# Shaping a minibinder against a putative gentisate 1,2-dioxygenase

The target is a putative bacterial gentisate 1,2-dioxygenase with an RmlC-type cupin domain, and the sequence here may cover only one domain of the protein. The binding site consists mostly of β-strands, bordered by loops and a short helical stretch.

Target sequence: MSLFDASFAEEHQEDQQPITRRDGDSSWRFGANMLPVDYEPTRMSSPIFNYPYERSREALEHLKLQGEVDPCHGFKMRYINPIDGGWAMPTISPCLQLLPKGMKTNPYRSTDATVFVVTEGTGRTTIAGNTYEWGPRDIFVVPSWKSVVHEAGTDAVMFSYSDRVCQEKLGLWREDRGNALPL

Starting binder, 66 residues: GRVRIIYNPDDGFVMVSFDGDDDDDIHEAVEELIKLAEELKDDGGDDDSVVILLAAAVSVLFLLSS

Co-folded model of the target and the binder:
């Protein structure tokens, strides 16, 4: 599995033999926005096991062409469970975002500590007055409730994940969107 | 390859940077992050910082190993 592809394992399918031995198993086709007519969800997890990076990356470009930039996030999309439109996993909230070259985000913080993986480009992130420069393959963690500003040196893409979905289910998730900082 | 780890206890920020794609770099990063977390715990450090360091180690192992 390449670093830039996102894959999610279904935890409740520990016995793979019944699924793989049946001719009617079409789980590998769920990514076409179609389900078997008789499909009934048997798990909370997404039936899609792999979200190819190239398709996710194209979705960000499409969003950029048609959408308004989010001043805190750039163009940010979440990976979904196509059955209910929720997060791709019951316990993990994965996202992919594009920061256009030269963008400096408004300050942002949320209660979920977040892991970022830089998949494309270069930039820097400022936390508590400290600035950290990053590039492709770098991994960084923003702690809970720490306000961050990202600045893209080139067009930059970051994969991220956190336990946001868990905090939302418990009613504990909070965020704070700040205003643009003076130049 | 070289692995660089940044941990700032003042703001809790952690970053792992790689110069190469050698499997030894991945294992080195995981070992160093676990070592930092153990040292912080032994010194009576903040539990949130220990969890963040361990999360970074798991992320390095999961996202970069193949």
């Amino acid at each position: 599995m390449s670093l830039f592809d996102a894959s999610f394992a279904e935890e409740h399918q520990e016995d793979q033999q019944p699924i793989t031995r049946r001719d009617g198993d079409s789980s590998w086709r769920f990514g076409a926005n179609m389900l078997p007519v008789d499909y009934e969800p048997t798990r909370m997890s997404s039936p899609i096991f792999n979200y190819p990076y190239e398709r996710s990356r194209e979705a960000l470009e499409h969003l950029k062409l048609q959408g308004e930039v989010d001043p805190c996030h750039g163009f940010k999309m979440r990976y979904i469970n196509p059955i209910d439109g929720g997060w791709a996993m019951p316990t993990i909230s994965p996202c992919l975002q594009l920061l256009p070259k030269g963008m400096k985000t408004n300050p942002y913080r949320s209660t979920d500590a977040t892991v970022f993986v830089v998949t494309e480009g270069t930039g820097r992130t400022t936390i508590a007055g400290n600035t950290y420069e990053w590039g492709p393959r770098d991994i960084f963690v923003v702690p809970s409730w720490k306000s961050v500003v990202h600045e893209a040196g080139t067009d930059a893409v970051m994969f991220s994940y956190s336990d946001r979905v868990c905090q939302e289910k418990l009613g504990l998730w909070r965020e704070d969107r700040g205003n643009a900082l003076p130049l | 390859g070289r692995v660089r780890i940044i941990y700032n206890p003042d703001d809790g920020f952690v970053m792992v940077s790689f110069d190469g794609d050698d499997d030894d770099d991945i294992h080195e990063a995981v070992e160093e992050l676990i070592k930092l977390a153990e040292e912080l715990k032994d010194d009576g450090g903040d539990d949130d910082s220990v969890v963040i360091l361990l999360a970074a180690a798991v992320s390095v192992l999961f996202l970069l190993s193949s």

The binder's second strand pairs with the target's Ile139 and Val141, flanked by the binder's first strand and second helix. Every edit is made to the binder, so residues numbered above 66 always belong to the target. Each step starts from the best design so far. All structures and outcomes here are computed predictions, plausible but untested by experiment.

## The pairing strand and its neighbors

How does Gly12→Leu/Gly20→Asp alter the interaction with the target? The predicted interaction is diminished. Leu12 rests against the target's Pro143, which the glycine only grazed, and the backbone of Asp20 hydrogen-bonds to Arg137. These added contacts do not explain the decline, and neither edit can be singled out. Both glycines stay.

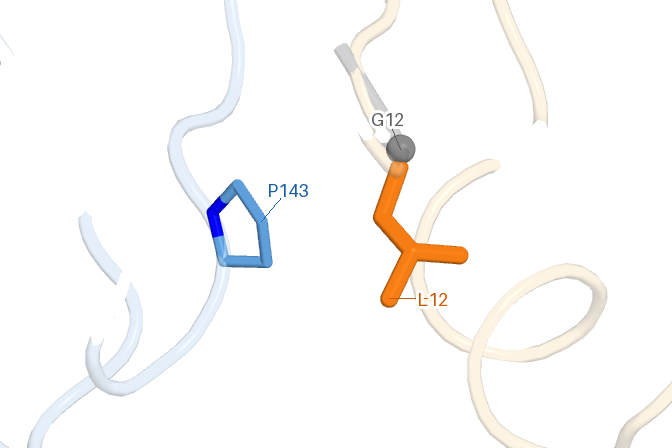
Gly12→Leu beside the target's Pro143, with the old side chain gray, the new one orange and target residues blue. Dashes in these pictures mark polar contacts in a single prediction; the text counts only contacts that most of the models share.

Is the binder weaker or stronger with Phe13→Trp? Much weaker, the model predicts, and it can no longer place the binder reliably. On the pairing strand, Phe13 nestles among the target's Ile127, Tyr132 and Phe140. Tryptophan is also aromatic, but its double ring is probably too large for that space.

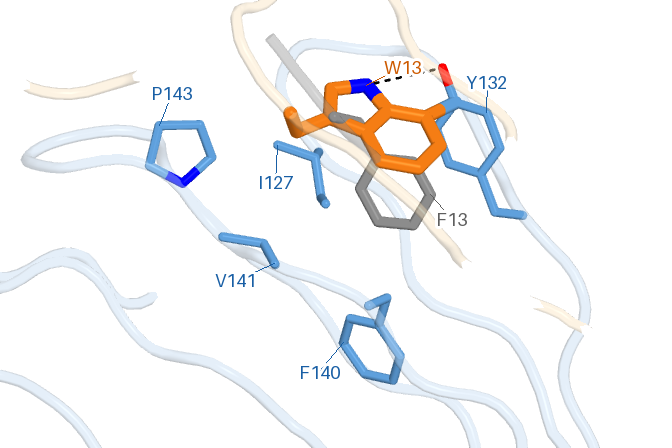
Phe13→Trp with the target's Ile127, Tyr132 and Phe140.

Could Met15→Val/Ala56→Met give the binder a tighter hold? No, the computed hold is far looser, with no dependable binding arrangement. Met15 lies against the target's Trp134 and Phe140, while Ala56, on the helix, only brushes Val141. Valine may be too short for the aromatic rings, or methionine may crowd the space under the helix.

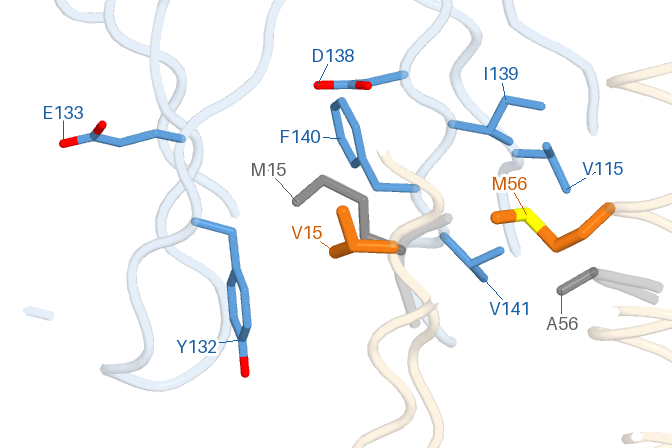
Met15→Val/Ala56→Met near the target's Ile139, Phe140 and Val141.

Would you class Asp21→Asn as affinity-enhancing, affinity-reducing or neutral? It is predicted to be neutral. In the loop after the strand, Asp21 scarcely reaches the target's Arg137. Asparagine gives up the negative charge and forms a hydrogen bond there, but a bond at the rim probably adds little over bonding to water. Asp21 stays.

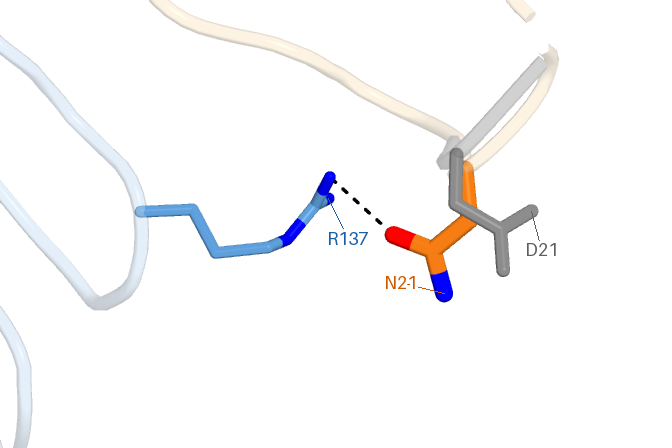
Asp21→Asn beside the target's Arg137.

What does Ile6→Thr/Leu64→Lys do to the interaction? It leaves the modelled interaction essentially unaltered. On the first strand, Thr6 touches the target's Tyr132 just as isoleucine did. Near the helix's end, Lys64 loses leucine's contact with Ile139, while the binder's Met15 picks up Asp138. The old leucine contact seems dispensable here, but the pair brings no advantage and is set aside.

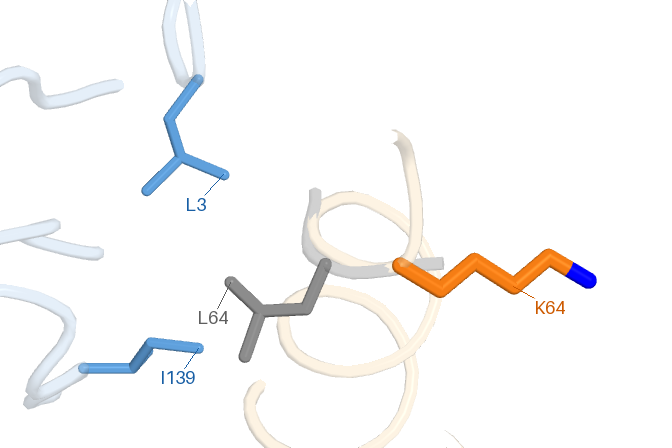
Leu64→Lys with the target's Leu3 and Ile139.

Does Ser17→Asp make the binder weaker or stronger? Weaker, by prediction. Ser17, on the pairing strand, hydrogen-bonds to the target's Asp138. Aspartate puts a negative charge beside another, and repulsion is the likely cost. A new backbone hydrogen bond from the binder's Phe18 to Asp138 does not make up for it.

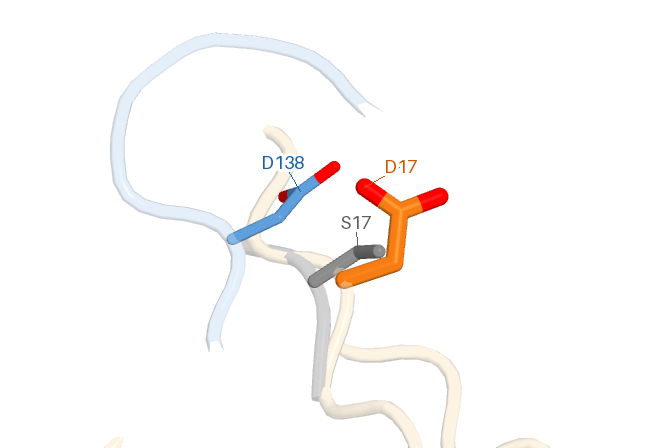
Ser17→Asp beside the target's Asp138.

## Where helix and strand meet the target's sheet

Might Met15→Val/Ser59→Met tighten the hold? No, the predicted hold is much looser, and the binder's position becomes uncertain. The edits remove both the methionine that reaches the target's Trp134 and Phe140 and the helix hydroxyl that bonds to Tyr161. Both pairs containing Val15 fare badly, which casts suspicion on it, although it is never tested alone.

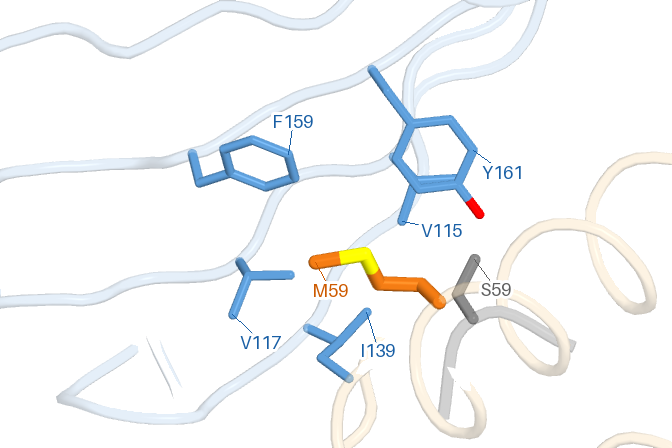
Ser59→Met with the target's Val115, Ile139 and Tyr161.

Is Ala55→Met affinity-enhancing, affinity-reducing or neutral? Affinity-enhancing, according to the model. Ala55, on the helix, makes no lasting contact with the target, whereas methionine extends to Ala113. The binder's Asp11 also settles against Tyr132. A long, flexible, nonpolar side chain plausibly fills room that alanine leaves empty. Met55 joins the best design so far.

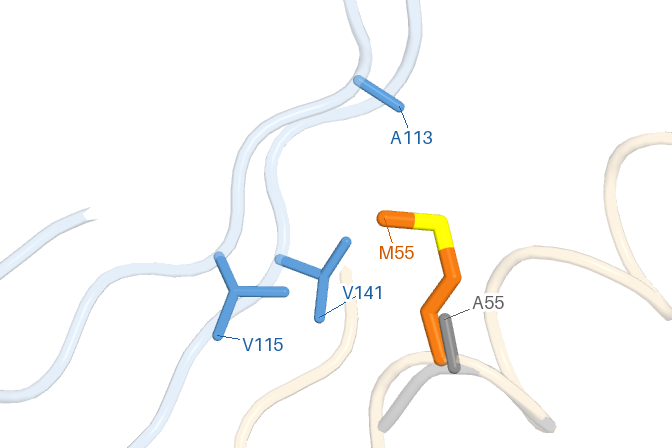
Ala55→Met with the target's Ala113, Val115 and Val141.

How does the interaction respond to Val16→Leu? It is greatly diminished in the prediction. Leu16 keeps the backbone hydrogen bonding to the target's Ile139 and adds side-chain contact with it. The binder's Phe18 and Met55 gain contacts too, while Leu64 leaves Ile139 and Asp11 loses its packing against Tyr132. This reshuffling does not readily explain so large a drop. Valine's compact, branched shape, well suited to strands, may seat the binder better.

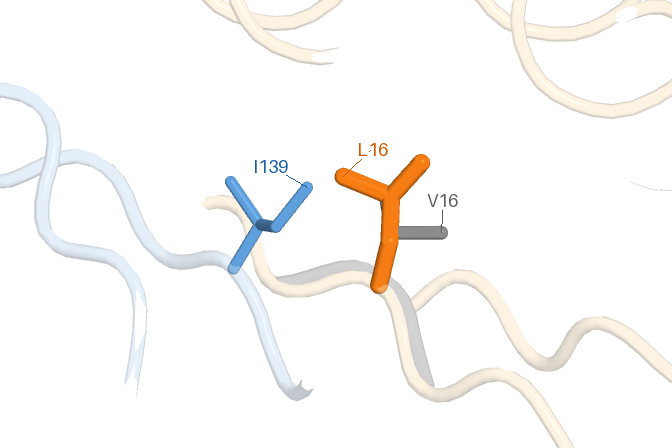
Val16→Leu beside the target's Ile139.

Weaker or stronger: the binder with Ile52→Phe? Neither, as computed. On the helix, Phe52 keeps isoleucine's contacts with the target's Val141 and Pro143 and adds Ala113. The binder's Val14 and Met55 also meet Val141, but Asp11 loses its bond to Asn130 and its packing against Tyr132. Extra nonpolar bulk seems to bring no net benefit, so the edit is dropped.

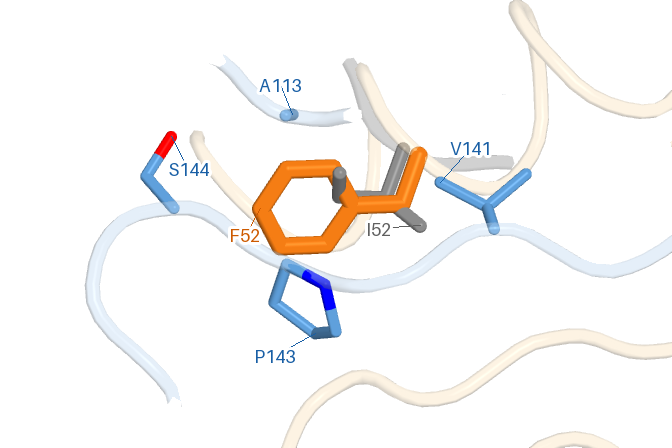
Ile52→Phe with the target's Ala113, Val141 and Pro143.

Could Asp10→Gly/Val16→Asp strengthen the hold? No, the expected hold is far looser, and the model finds no convincing way to seat the binder. Asp10, in a loop, only skims the target's Lys146, while Val16 pairs with Ile139. A charge beside that nonpolar residue is the likelier problem, though glycine could also loosen the loop.

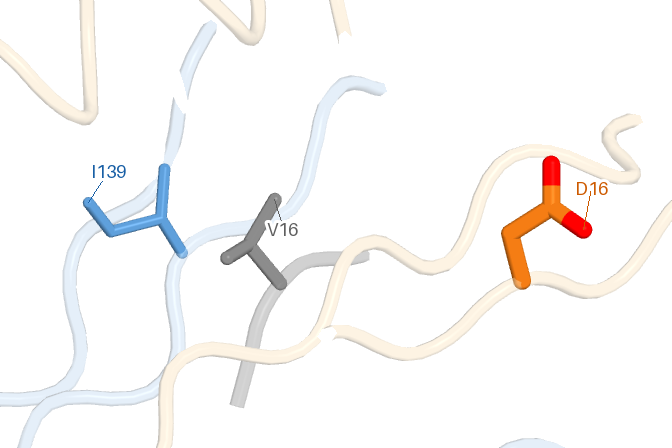
Val16→Asp beside the target's Ile139, with the variant laid onto the earlier design's pose.

## The rim of the site and the helix face

Where does Leu64→Tyr fall: affinity-enhancing, affinity-reducing or neutral? The model classes it as affinity-enhancing. Leucine touches only the target's Ile139. Tyrosine keeps that contact, reaches the target's Leu3 and Arg137, and hydrogen-bonds to the Arg137 backbone. A broad ring with a polar tip appears to suit this partly nonpolar edge. Tyr64 is carried forward with Met55.

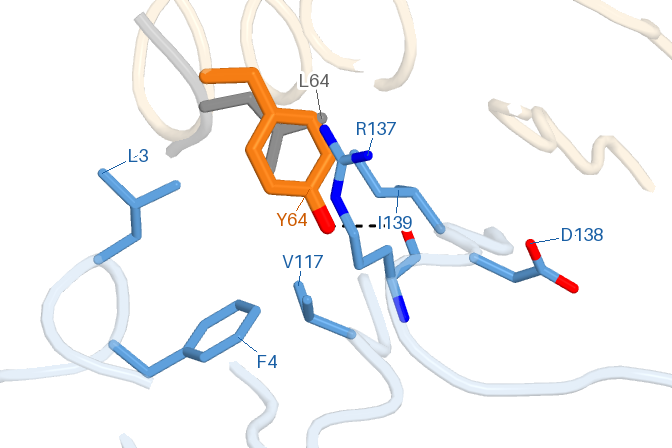
Leu64→Tyr with the target's Leu3, Arg137 and Ile139.

How does Asp11→Ala/Asp21→Ser alter the interaction? The predicted interaction is about the same. Asp11 leans on the target's Ile127 and Tyr132 and hydrogen-bonds to Asn130 and Tyr132, whereas alanine makes only glancing contacts. Meanwhile, the backbone of Ser21 bonds to Arg137, and the binder's Val14 meets Val141. Either the loop's hydrogen bonds matter little or these gains offset them. Neither edit is kept.

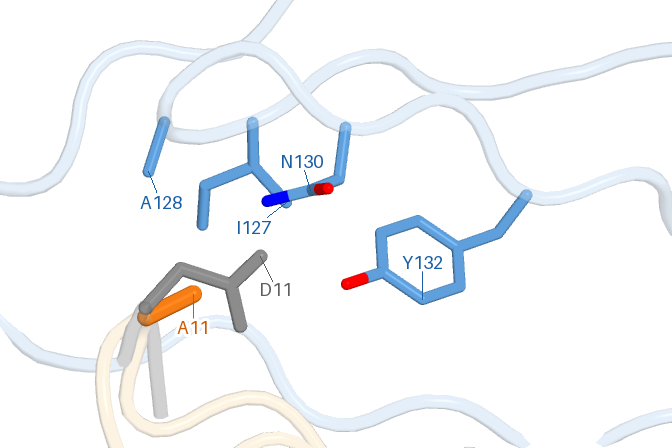
Asp11→Ala with the target's Ile127, Asn130 and Tyr132.

Is the binder weaker or stronger with Ser59→Trp? Weaker, in the model. Tryptophan lies against the target's Val115 and Tyr161 but gives up serine's hydrogen bond to Tyr161, and the binder's Met55 loses touch with Ala113. The large ring may disturb how the helix sits.

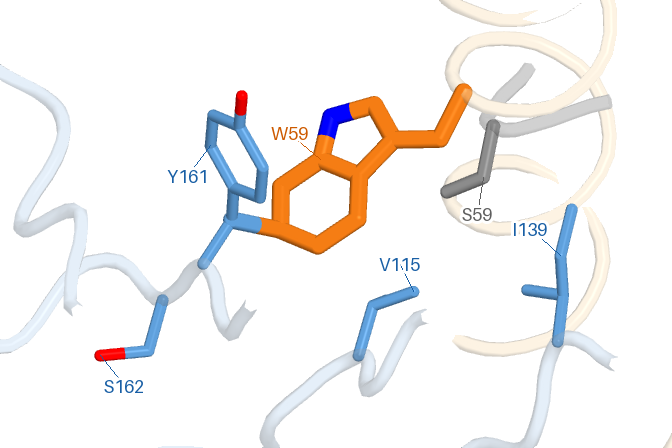
Ser59→Trp with the target's Val115 and Tyr161.

Can Asp21→Gly give a tighter hold? No, the computed hold stays similar, and Asp21 remains. Glycine loses even the faint contact with the target's Arg137. Together with the asparagine and serine variants, this suggests that the loop position contributes little.

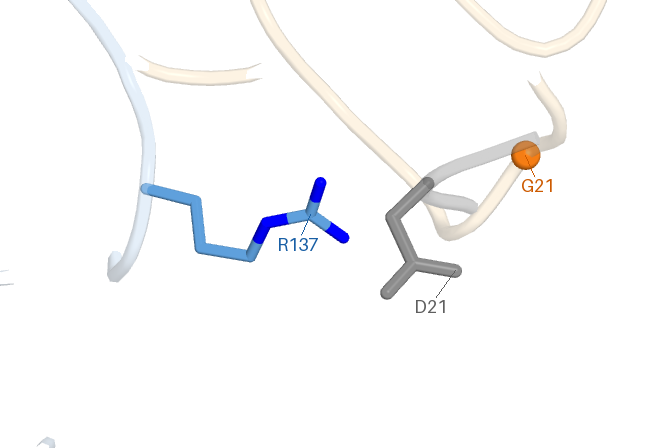
Asp21→Gly beside the target's Arg137.

Would you call Ile52→Asn/Leu61→Arg affinity-enhancing, affinity-reducing or neutral? Strongly affinity-enhancing, the model predicts. Asn52 still touches the target's Val141 but lets go of Pro143, and binder position 61 has no persistent target contact before or after. Elsewhere in the binder, Met55 moves from Ala113 to Tyr161, Val14 meets Val141, and Met15 leaves Trp134.

These shifts do not clearly explain the gain. Making both helix positions polar might favor the binder's fold or seating, but neither edit can take the credit alone. Both join the best design so far.

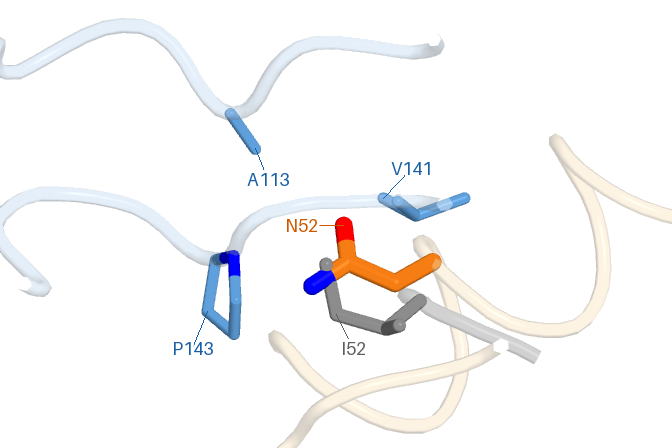
Ile52→Asn with the target's Ala113, Val141 and Pro143.

What does Ser17→Gly/Ser59→Asn do to the interaction? The modelled interaction is diminished. Gly17 loses the hydrogen bond to the target's Asp138. Asn59 keeps serine's contact with Ile139 and its bond to Tyr161, and it presses against that ring, while the binder's Met55 shifts from Tyr161 to Val115. The lost bond, a floppier strand or crowding under the helix could each contribute. Both serines stay.

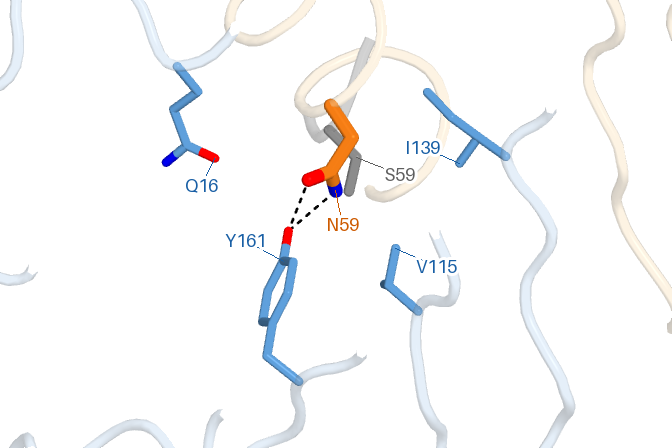
Ser59→Asn with the target's Val115, Ile139 and Tyr161.

## What the interface asks for

The best design overall carries Ile52→Asn/Ala55→Met/Leu61→Arg/Leu64→Tyr. Its predicted binding is far better than the starting design's, and its interface is modelled with confidence.

Final sequence: GRVRIIYNPDDGFVMVSFDGDDDDDIHEAVEELIKLAEELKDDGGDDDSVVNLLMAAVSVRFLYSS

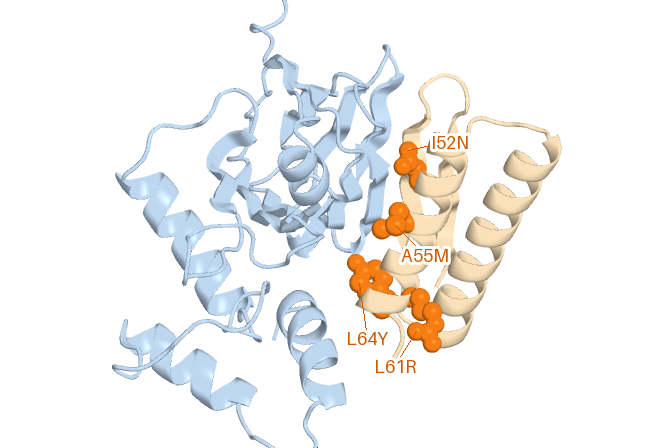
The final complex, with the target pale blue, the binder pale orange and side chains that differ from the start shown as orange spheres.

The predictions favor a binder strand that pairs through Val14 and Val16 with the target's Val141 and Ile139. Along that strand, they favor phenylalanine at 13 among Ile127, Tyr132 and Phe140, a small hydrogen-bonding serine at 17 facing Asp138, and probably methionine at 15 against Phe140.

On the binder's helix, they favor flexible, nonpolar methionine at 55, small serine at 59 bonding to Tyr161, and tyrosine at 64 spanning the target's Leu3, Arg137 and Ile139. Polar Asn52 and Arg61 are favored as a pair. Binder positions 6, 11 and 21 look more tolerant, though only 21 is tested alone.

The predictions argue against extra bulk at binder positions 13, 16 and 59 and against a negative charge beside the target's Asp138. On the evidence of paired edits only, they also disfavor valine at 15, aspartate at 16 and replacing both Gly12 and Gly20.